Biochemist: The target is a DUF3168 domain-containing protein from Coriobacteriales: MPTRTAALAAWLGGFGMPAHSAQAVPDDAELPYITFTPVSGAWGDGEQAVTVEIWRRTGSEAEANADAEAVGRALGLGGVMLPCDGGGLWVKRGSPFWQAADSGEPGVKRRYINLSIENITTF

The starting minibinder is: SRLEKQKKQFKRLGKKITTQRQREQFVEMFVIAFKGEAEKIKDSLEALEKAKQKSLDLATIAGLSKKLLKRLEKEIDQAIKEVRQ

Modelled complex:
């Protein structure tokens, strides 16, 4: 079974672009990509907010919005259960779910996504 | 203790999972987690049965219906059969 961080990274990597921990984005990483906060700390003590950012070089707000909307469709209303070492991650939409944010670079779009994640231990 | 912490987690989760879809996803999480553990301990029927009972105890604490508990038990029994072949 993957670690909690690896399970989240693998799931995020299914959206058509690489997923990197926010602390370990390669210096030569090319857009588009997804970054996420590593899953750590007192897992099993409740829901944790996890930040996901999607970075894309595009002139299209609609294209960047579609990136965030694809994550929303994958989560649906009930979220997803991702198996990991020691149990699973219950990943749901946070509140607010997503918003556009300044990227600091012309021609680059950034979408900021909040996830609510709970690590469930079964053994 | 770790067991008491797990019991508290699952009791709290049971209060939060209120829709039928959420309950079914919760059952799927138990099944997937059990299958992963079963591969690690497949050489010990005693360990498999102990893991089965713990899964059912936690699901009971979470308040899953008798129907869902029976479905979970069936899925676990099938997983044990598959790893033991």
């Amino acid at each position: 079974m993957p670690t909690r961080t690896a399970a989240l990274a693998a799931w995020l990597g299914g959206f058509g672009m690489p997923a990197h921990s926010a602390q370990a984005v390669p210096d030569d990483a090319e857009l588009p990509y997804i970054t996420f906060t590593p899953v750590s700390g007192a897992w099993g003590d409740g829901e944790q907010a996890v930040t996901v950012e999607i970075w894309r070089r595009t002139g299209s707000e609609a294209e960047a919005n579609a990136d965030a909307e694809a994550v929303g469709r994958a989560l649906g209303l009930g979220g997803v259960m991702l198996p990991c070492d020691g149990g699973g991650l219950w990943v749901k939409r946070g509140s607010p779910f997503w918003q556009a944010a300044d990227s600091g670079e012309p021609g680059v779009k950034r979408r900021y996504i909040n996830l609510s994640i709970e690590n469930i231990t079964t053994f | 203790s770790r067991l008491e912490k797990q019991k508290k987690q699952f009791k709290r989760l049971g209060k939060k999972i209120t829709t039928q879809r959420q309950r079914e996803q919760f059952v799927e999480m138990f099944v997937i987690a059990f299958k992963g553990e079963a591969e690690k301990i497949k050489d010990s029927l005693e360990a498999l049965e102990k893991a089965k009972q713990k899964s059912l105890d936690l699901a009971t604490i979470a308040g899953l219906s008798k129907k869902l508990l029976k479905r979970l038990e069936k899925e676990i029994d099938q997983a044990i059969k598959e790893v033991r072949q």

Structural biologist: All structures and outcomes here come from computational prediction, with nothing measured in an assay.

Biochemist: In the binder's first helix, Gln6 hydrogen-bonds to the backbone of target Thr121 and Phe123, and Phe10 rests against target Ile120, Thr121 and Thr122. How would p.Gln6Ile + p.Phe10Leu change the interaction?

Structural biologist: It is predicted to strengthen it, so this becomes the template, the best design so far, on which trials build. Ile6 lies against target Thr121 and Thr122, Leu10 only grazes the old partners of Phe10, and binder Leu13 and Gln25 gain contact with target Met81. The helices may settle better, though neither mutation can be credited alone.

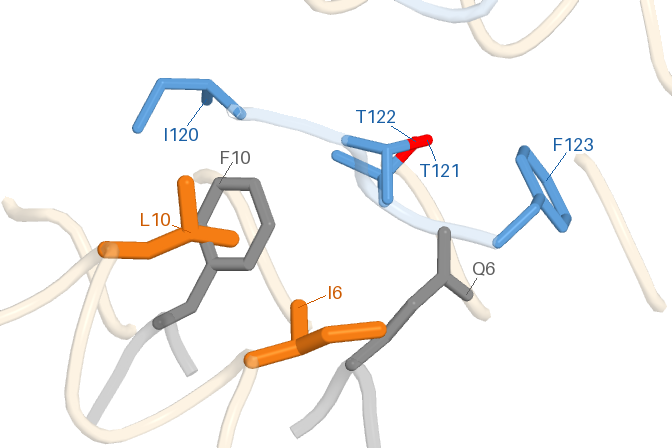
The site of p.Gln6Ile + p.Phe10Leu, with old side chains gray, new ones orange, and target Ile120 to Phe123 blue. The close-ups each come from a single predicted structure, whose polar contacts are dashed; the discussion ignores those that don't recur across predictions.

Biochemist: Binder Arg12 forms a salt bridge with target Glu118 near the like-charged Lys92, while binder Gln22 brushes target Gly78, Gly79 and Met81. How would you describe the impact of p.Arg12Gly + p.Gln22Glu?

Structural biologist: Negative, by prediction, and the binder cannot be placed reliably. Glycine removes the salt bridge and may loosen the helix, but the glutamate could also contribute.

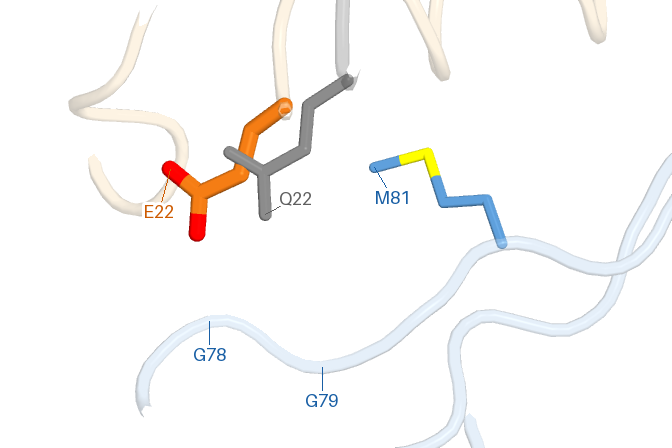
The p.Gln22Glu mutation beside target Gly78, Gly79 and Met81.

Biochemist: In the second helix, Gln25 touches target Met81 and hydrogen-bonds to its backbone, and Phe30 meets target Thr122. Is the binder improved by p.Gln25Tyr + p.Phe30Leu?

Structural biologist: It appears not; predicted binding worsens. Both new residues keep their partners, but Tyr25 lacks the hydrogen bond. That loss, or the smaller side chain at position 30, may be responsible.

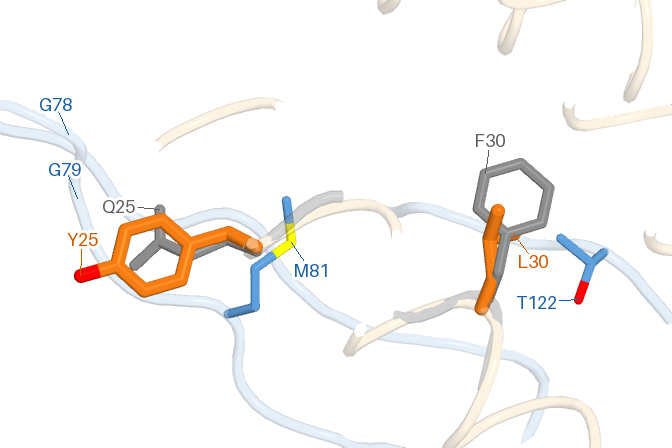
The p.Gln25Tyr + p.Phe30Leu mutations near target Met81 and Thr122, with the old binder laid onto the new pose.

Biochemist: Binder Leu10 grazes target Ile120 to Thr122, and binder Glu37 lies against target Phe123. Say whether p.Leu10Gln + p.Glu37Tyr hurts or helps.

Structural biologist: It hurts predicted binding badly, leaving no dependable arrangement of the complex. Position 10 may need to be hydrophobic, although this pair cannot establish that.

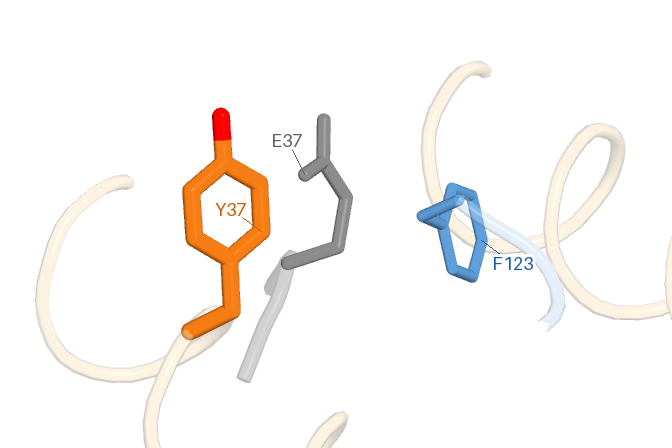
The p.Glu37Tyr mutation by target Phe123, overlaid on the template's pose.

Biochemist: Leu58, in the binder's third helix, contacts target Thr122. Does p.Leu58Phe hurt binding?

Structural biologist: No, it is predicted to help, and it joins the template. Phe58 spans target Thr121, Thr122 and Phe123, so the larger ring probably covers the end of the target chain more fully. Elsewhere, binder Lys16 gains a salt bridge with target Glu47.

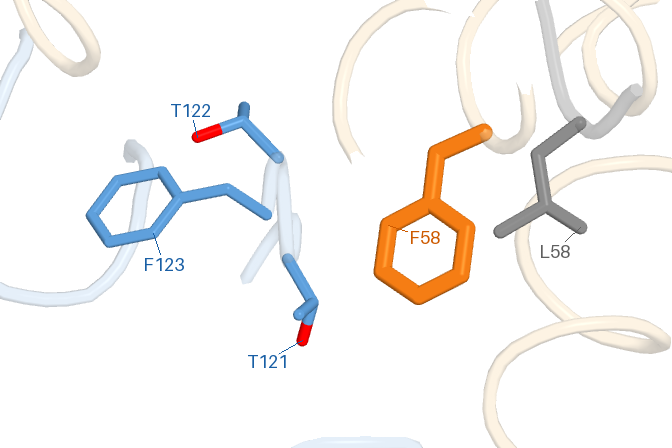
The p.Leu58Phe mutation with target Thr121, Thr122 and Phe123.

Biochemist: Binder Gln9 touches target Gly44 and hydrogen-bonds to Glu118 and the backbone of Asp45 and Asn119. Binder Lys16, besides its salt bridge, lies against target Trp90 near Lys92. What would p.Gln9Tyr + p.Lys16Phe do to the interaction?

Structural biologist: It would be expected to weaken it greatly, and no trustworthy placement emerges. The rings probably cannot replace the glutamine's hydrogen bonds and the lysine's charge.

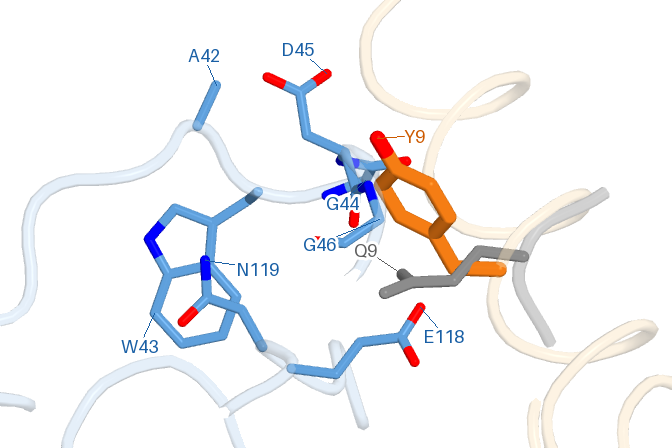
The p.Gln9Tyr mutation near target Gly44, Asp45, Glu118 and Asn119, overlaid on the template's pose.

Biochemist: Binder Ile32 contacts target Met1 and Pro83, and binder Glu37 touches target Phe123 close to the like-charged Asp85. What is the impact of p.Ile32Thr + p.Glu37Phe?

Structural biologist: Negative, the prediction says. Thr32 and Phe37 keep those packing partners, but binder Phe26 loses target Ile120. Removing the repulsion seems insufficient, perhaps because threonine suits its nonpolar patch less well.

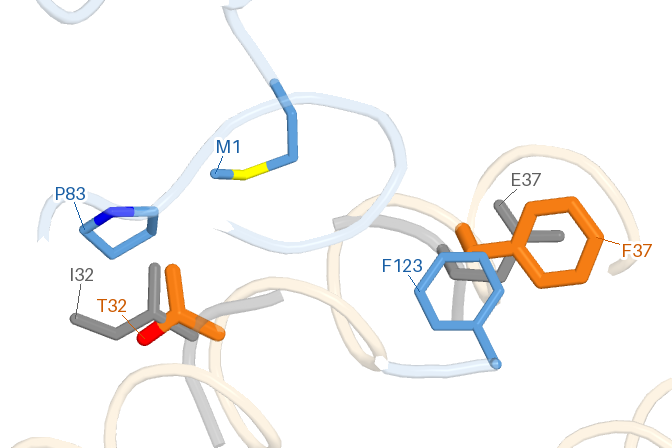
The p.Ile32Thr + p.Glu37Phe mutations with target Met1, Pro83 and Phe123.

Biochemist: Leu10 in the template only skims target Ile120 and Thr121. Is the binder improved by p.Leu10Lys?

Structural biologist: It appears not; computed binding worsens sharply, and the binder's position becomes uncertain. This mutation stands alone, so position 10 matters despite its light contact. A charge there may be costly to bury or may disturb the binder's own packing.

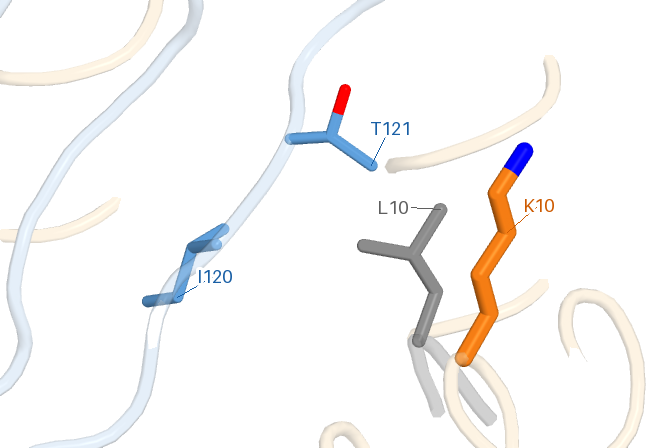
The p.Leu10Lys mutation beside target Ile120 and Thr121.

Biochemist: Binder Gln9 has its hydrogen bonds to target Asp45, Glu118 and Asn119, and binder Ser55 bonds to the backbone of target Thr122. Does p.Gln9Glu + p.Ser55Thr help or hurt?

Structural biologist: It hurts severely in the prediction, with no reliable complex to inspect. Glutamate lacks the amide's hydrogen-bond donor and would face acidic target residues, a plausible cause, though Thr55 may share the blame.

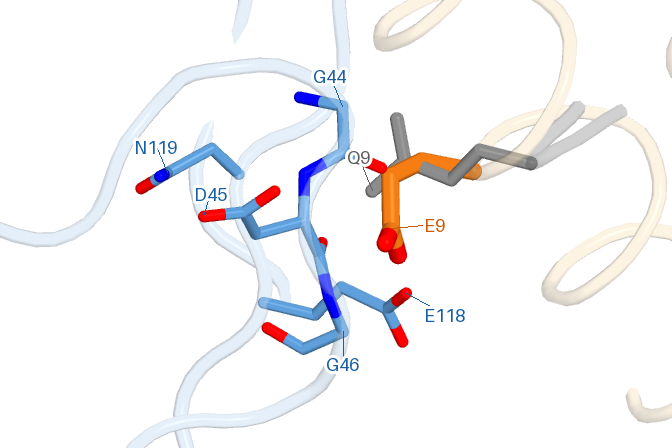
The p.Gln9Glu mutation near target Asp45, Glu118 and Asn119, overlaid on the template's pose.

Biochemist: Binder Arg2 hydrogen-bonds to the backbone of target Trp43, and binder Gln22 brushes target Gly78, Met81 and Trp90. Does p.Arg2Lys + p.Gln22Arg hurt?

Structural biologist: Yes, it hurts predicted binding. Arg22 meets target Gly78 and bonds to the Gly79 backbone, but Lys2 has no lasting contact and binder Gln25 lets go of target Met81. The losses seem to outweigh the gain.

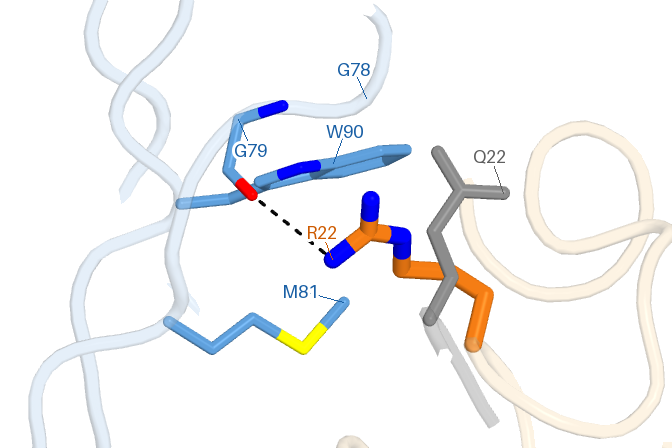
The p.Gln22Arg mutation with target Gly78, Gly79, Met81 and Trp90.

Biochemist: Binder Leu13 contacts target Trp90, Glu118 and Ile120, and binder Ala33 contacts target Gly87 and Phe123. How would p.Leu13Val + p.Ala33Val change the interaction?

Structural biologist: It would strengthen it, as modelled, and both enter the template. Val13 keeps target Trp90 and Ile120, while Val33 adds target Pro83. Filling a little more of that nonpolar space may help, but the two effects are not separated.

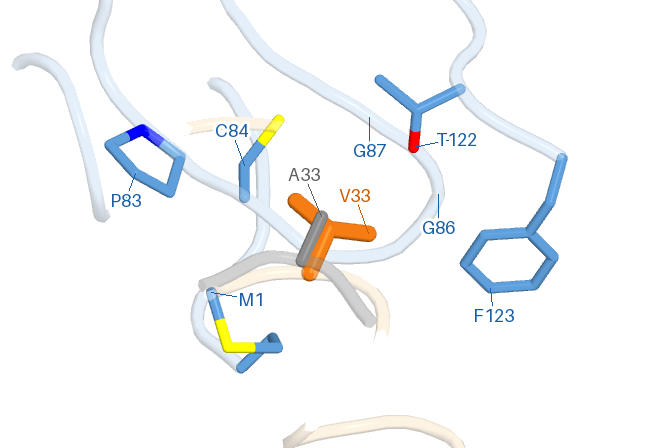
The p.Ala33Val mutation among target Pro83, Gly87 and Phe123.

Biochemist: Binder Met29 lies against target Met81, Gly88 and Ile120, and binder Val33 against target Pro83, Gly87 and Phe123. How would you describe the impact of p.Met29Asn + p.Val33Asp?

Structural biologist: Strongly negative in the prediction, which finds no convincing way to seat the binder. Polar and charged groups would probably shed water at this hydrophobic surface with little in return.

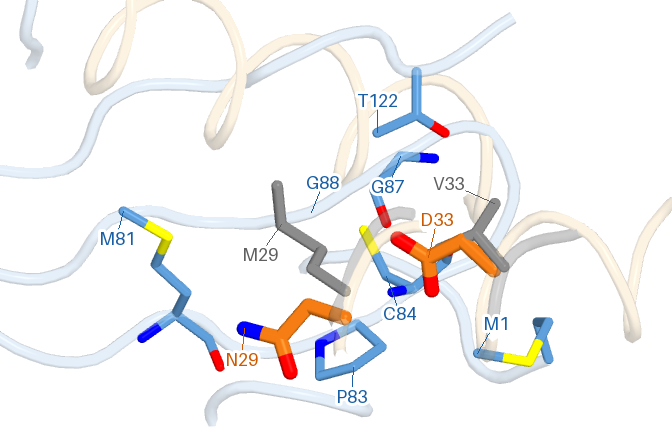
The p.Met29Asn + p.Val33Asp mutations near target Met81, Pro83 and Gly87, overlaid on the template's pose.

Biochemist: Binder Gln9 bonds to target Asp45, Glu118 and Asn119, whereas binder Lys15 has no consistent partner. Is the binder improved by p.Gln9Asn + p.Lys15Glu?

Structural biologist: It appears not; predicted binding is about the same, so the template stays. Asn9 keeps the contact with target Gly44 and the bond to the Asn119 backbone, while Glu15 remains unengaged. A shorter neutral amide seems to preserve enough.

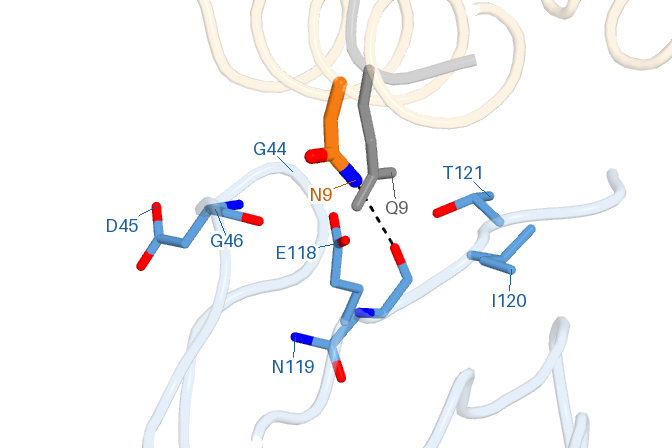
The p.Gln9Asn mutation with target Gly44, Asp45, Glu118 and Asn119.

Biochemist: Binder Phe30 touches target Thr122, and binder Lys40 forms a salt bridge with target Asp85. Say whether p.Phe30Met + p.Lys40Tyr hurts or helps.

Structural biologist: It hurts, by prediction. Met30 still reaches target Thr122, but Tyr40 finds no stable partner, and binder Lys5 and Gln9 lose their links to target Asp45. The lost salt bridges or the missing ring at position 30 could explain it.

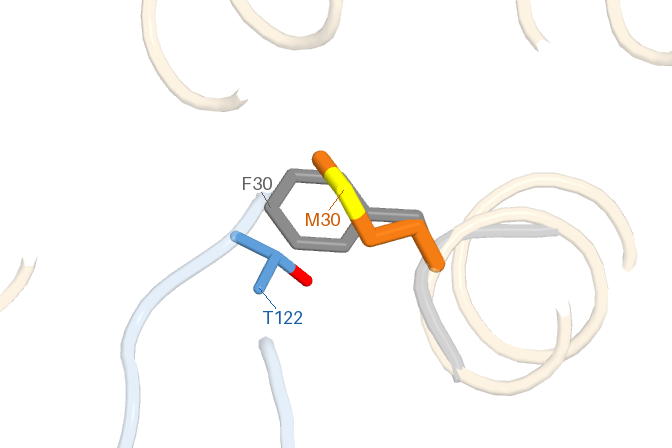
The p.Phe30Met mutation beside target Thr122.

Biochemist: With binder Phe30 still against target Thr122, does p.Phe30Tyr alone hurt binding?

Structural biologist: Yes, it is predicted to. Tyr30 keeps that contact and adds a hydrogen bond to the backbone of target Thr121, yet binder Ile17 loses target Met81 and binder Phe26 loses target Ile120. Accommodating the hydroxyl may cost more in packing than the bond returns.

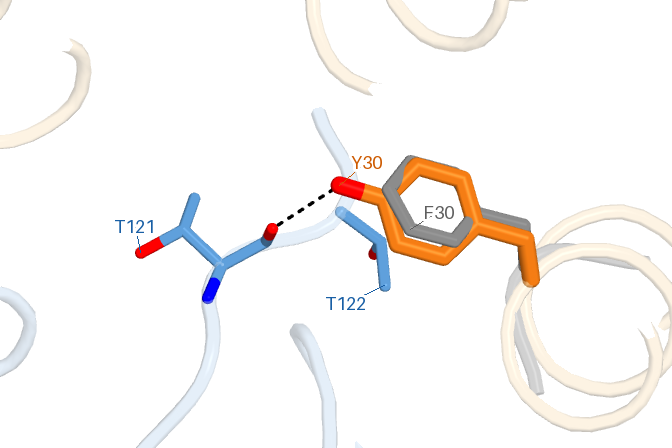
The p.Phe30Tyr mutation with target Thr121 and Thr122.

Biochemist: Binder Gln9 links target Asp45 with Glu118 and Asn119, and binder Lys54 rests on target Phe123. How would p.Gln9Tyr + p.Lys54Met change the interaction?

Structural biologist: It would weaken it greatly, as computed. Met54 retains target Phe123. Tyr9 touches target Gly44, Ile120 and Thr121 and bonds to the Thr121 backbone, but the glutamine's hydrogen bonds are gone. Both trials containing Tyr9 fare very poorly, which points toward it without isolating it.

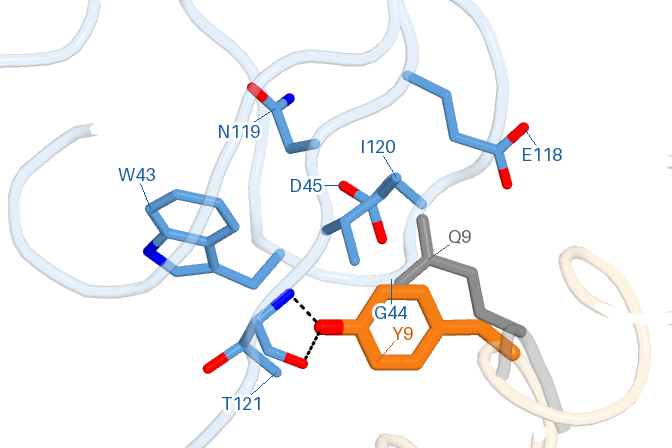
The p.Gln9Tyr mutation among target Gly44, Asp45 and Glu118 to Thr121.

Biochemist: Ser44, in a binder loop, makes no persistent target contact, and binder Ala51 just reaches target Phe123. What is the impact of p.Ser44Asn + p.Ala51Leu?

Structural biologist: Positive, according to the prediction, and both join the template. Leu51 sits against target Phe123, while binder Asn44 stays unengaged. Better enclosure of that ring is the likelier cause, though untested alone, and the gain comes despite binder Lys5 and Arg12 losing their salt bridges.

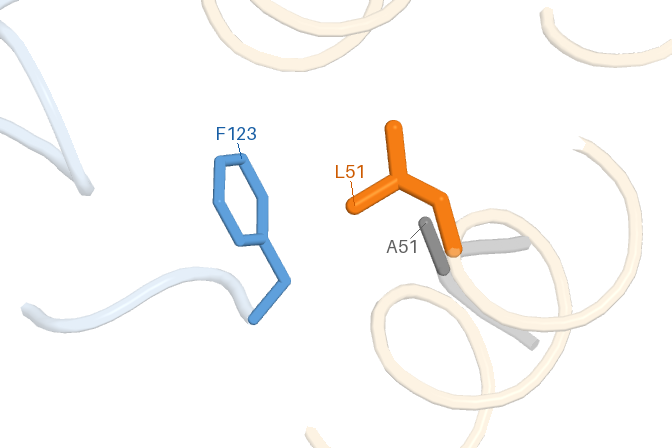
The p.Ala51Leu mutation beside target Phe123.

Biochemist: Binder Leu10 lightly touches target Ile120 and Thr121, as binder Gln22 does target Gly78, Met81 and Trp90. Is the binder improved by p.Leu10Glu + p.Gln22His?

Structural biologist: It appears not; predicted binding is far worse, and the geometry is too uncertain to read. His22 may contribute, but glutamine, lysine and glutamate at position 10 all accompany large losses, suggesting it needs a hydrophobic residue.

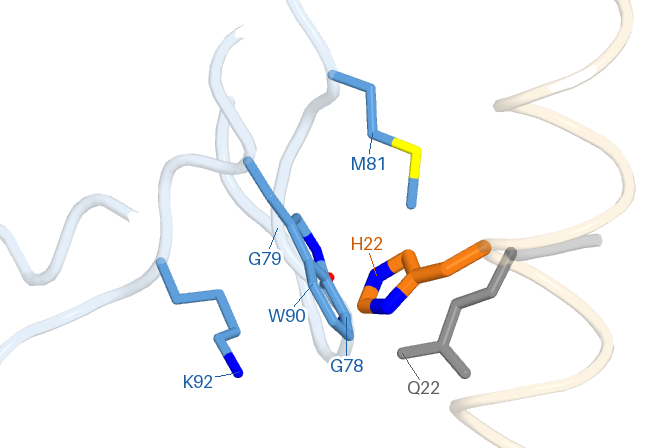
The p.Gln22His mutation near target Gly78, Met81 and Trp90, overlaid on the template's pose.

Biochemist: Which design is best overall?

Structural biologist: The template carrying p.Gln6Ile + p.Phe10Leu + p.Leu13Val + p.Ala33Val + p.Ser44Asn + p.Ala51Leu + p.Leu58Phe. It is predicted to bind far better than the start, with a confidently modelled interface: SRLEKIKKQLKRVGKKITTQRQREQFVEMFVIVFKGEAEKIKDNLEALEKLKQKSLDFATIAGLSKKLLKRLEKEIDQAIKEVRQ

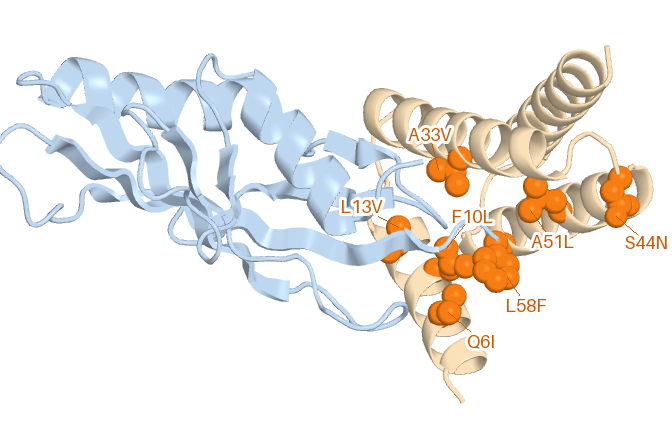
The final complex, with the target pale blue, the binder pale orange and side chains that differ from the start as orange spheres.

Biochemist: What does this target want from a binder?

Structural biologist: The predictions favor hydrophobic cover for target Thr121 to Phe123, supplied by binder Ile6, Phe30, Leu51 and Phe58, of which only Phe58 is an isolated gain. They also favor nonpolar side chains at binder positions 13, 29, 32 and 33, over target Met81, Pro83, Trp90 and Ile120. Around that packing, the preferred design keeps a neutral amide at position 9, backbone hydrogen bonds from Arg2 and Gln25, and Lys16 and Lys40 opposite target acids, though the evidence for these comes from paired mutations.

The predictions disfavor polar or charged residues at binder position 10, tyrosine or glutamate at 9, polar replacements at 29 and 33 together, and exchanging Phe30, even for a tyrosine that adds a hydrogen bond.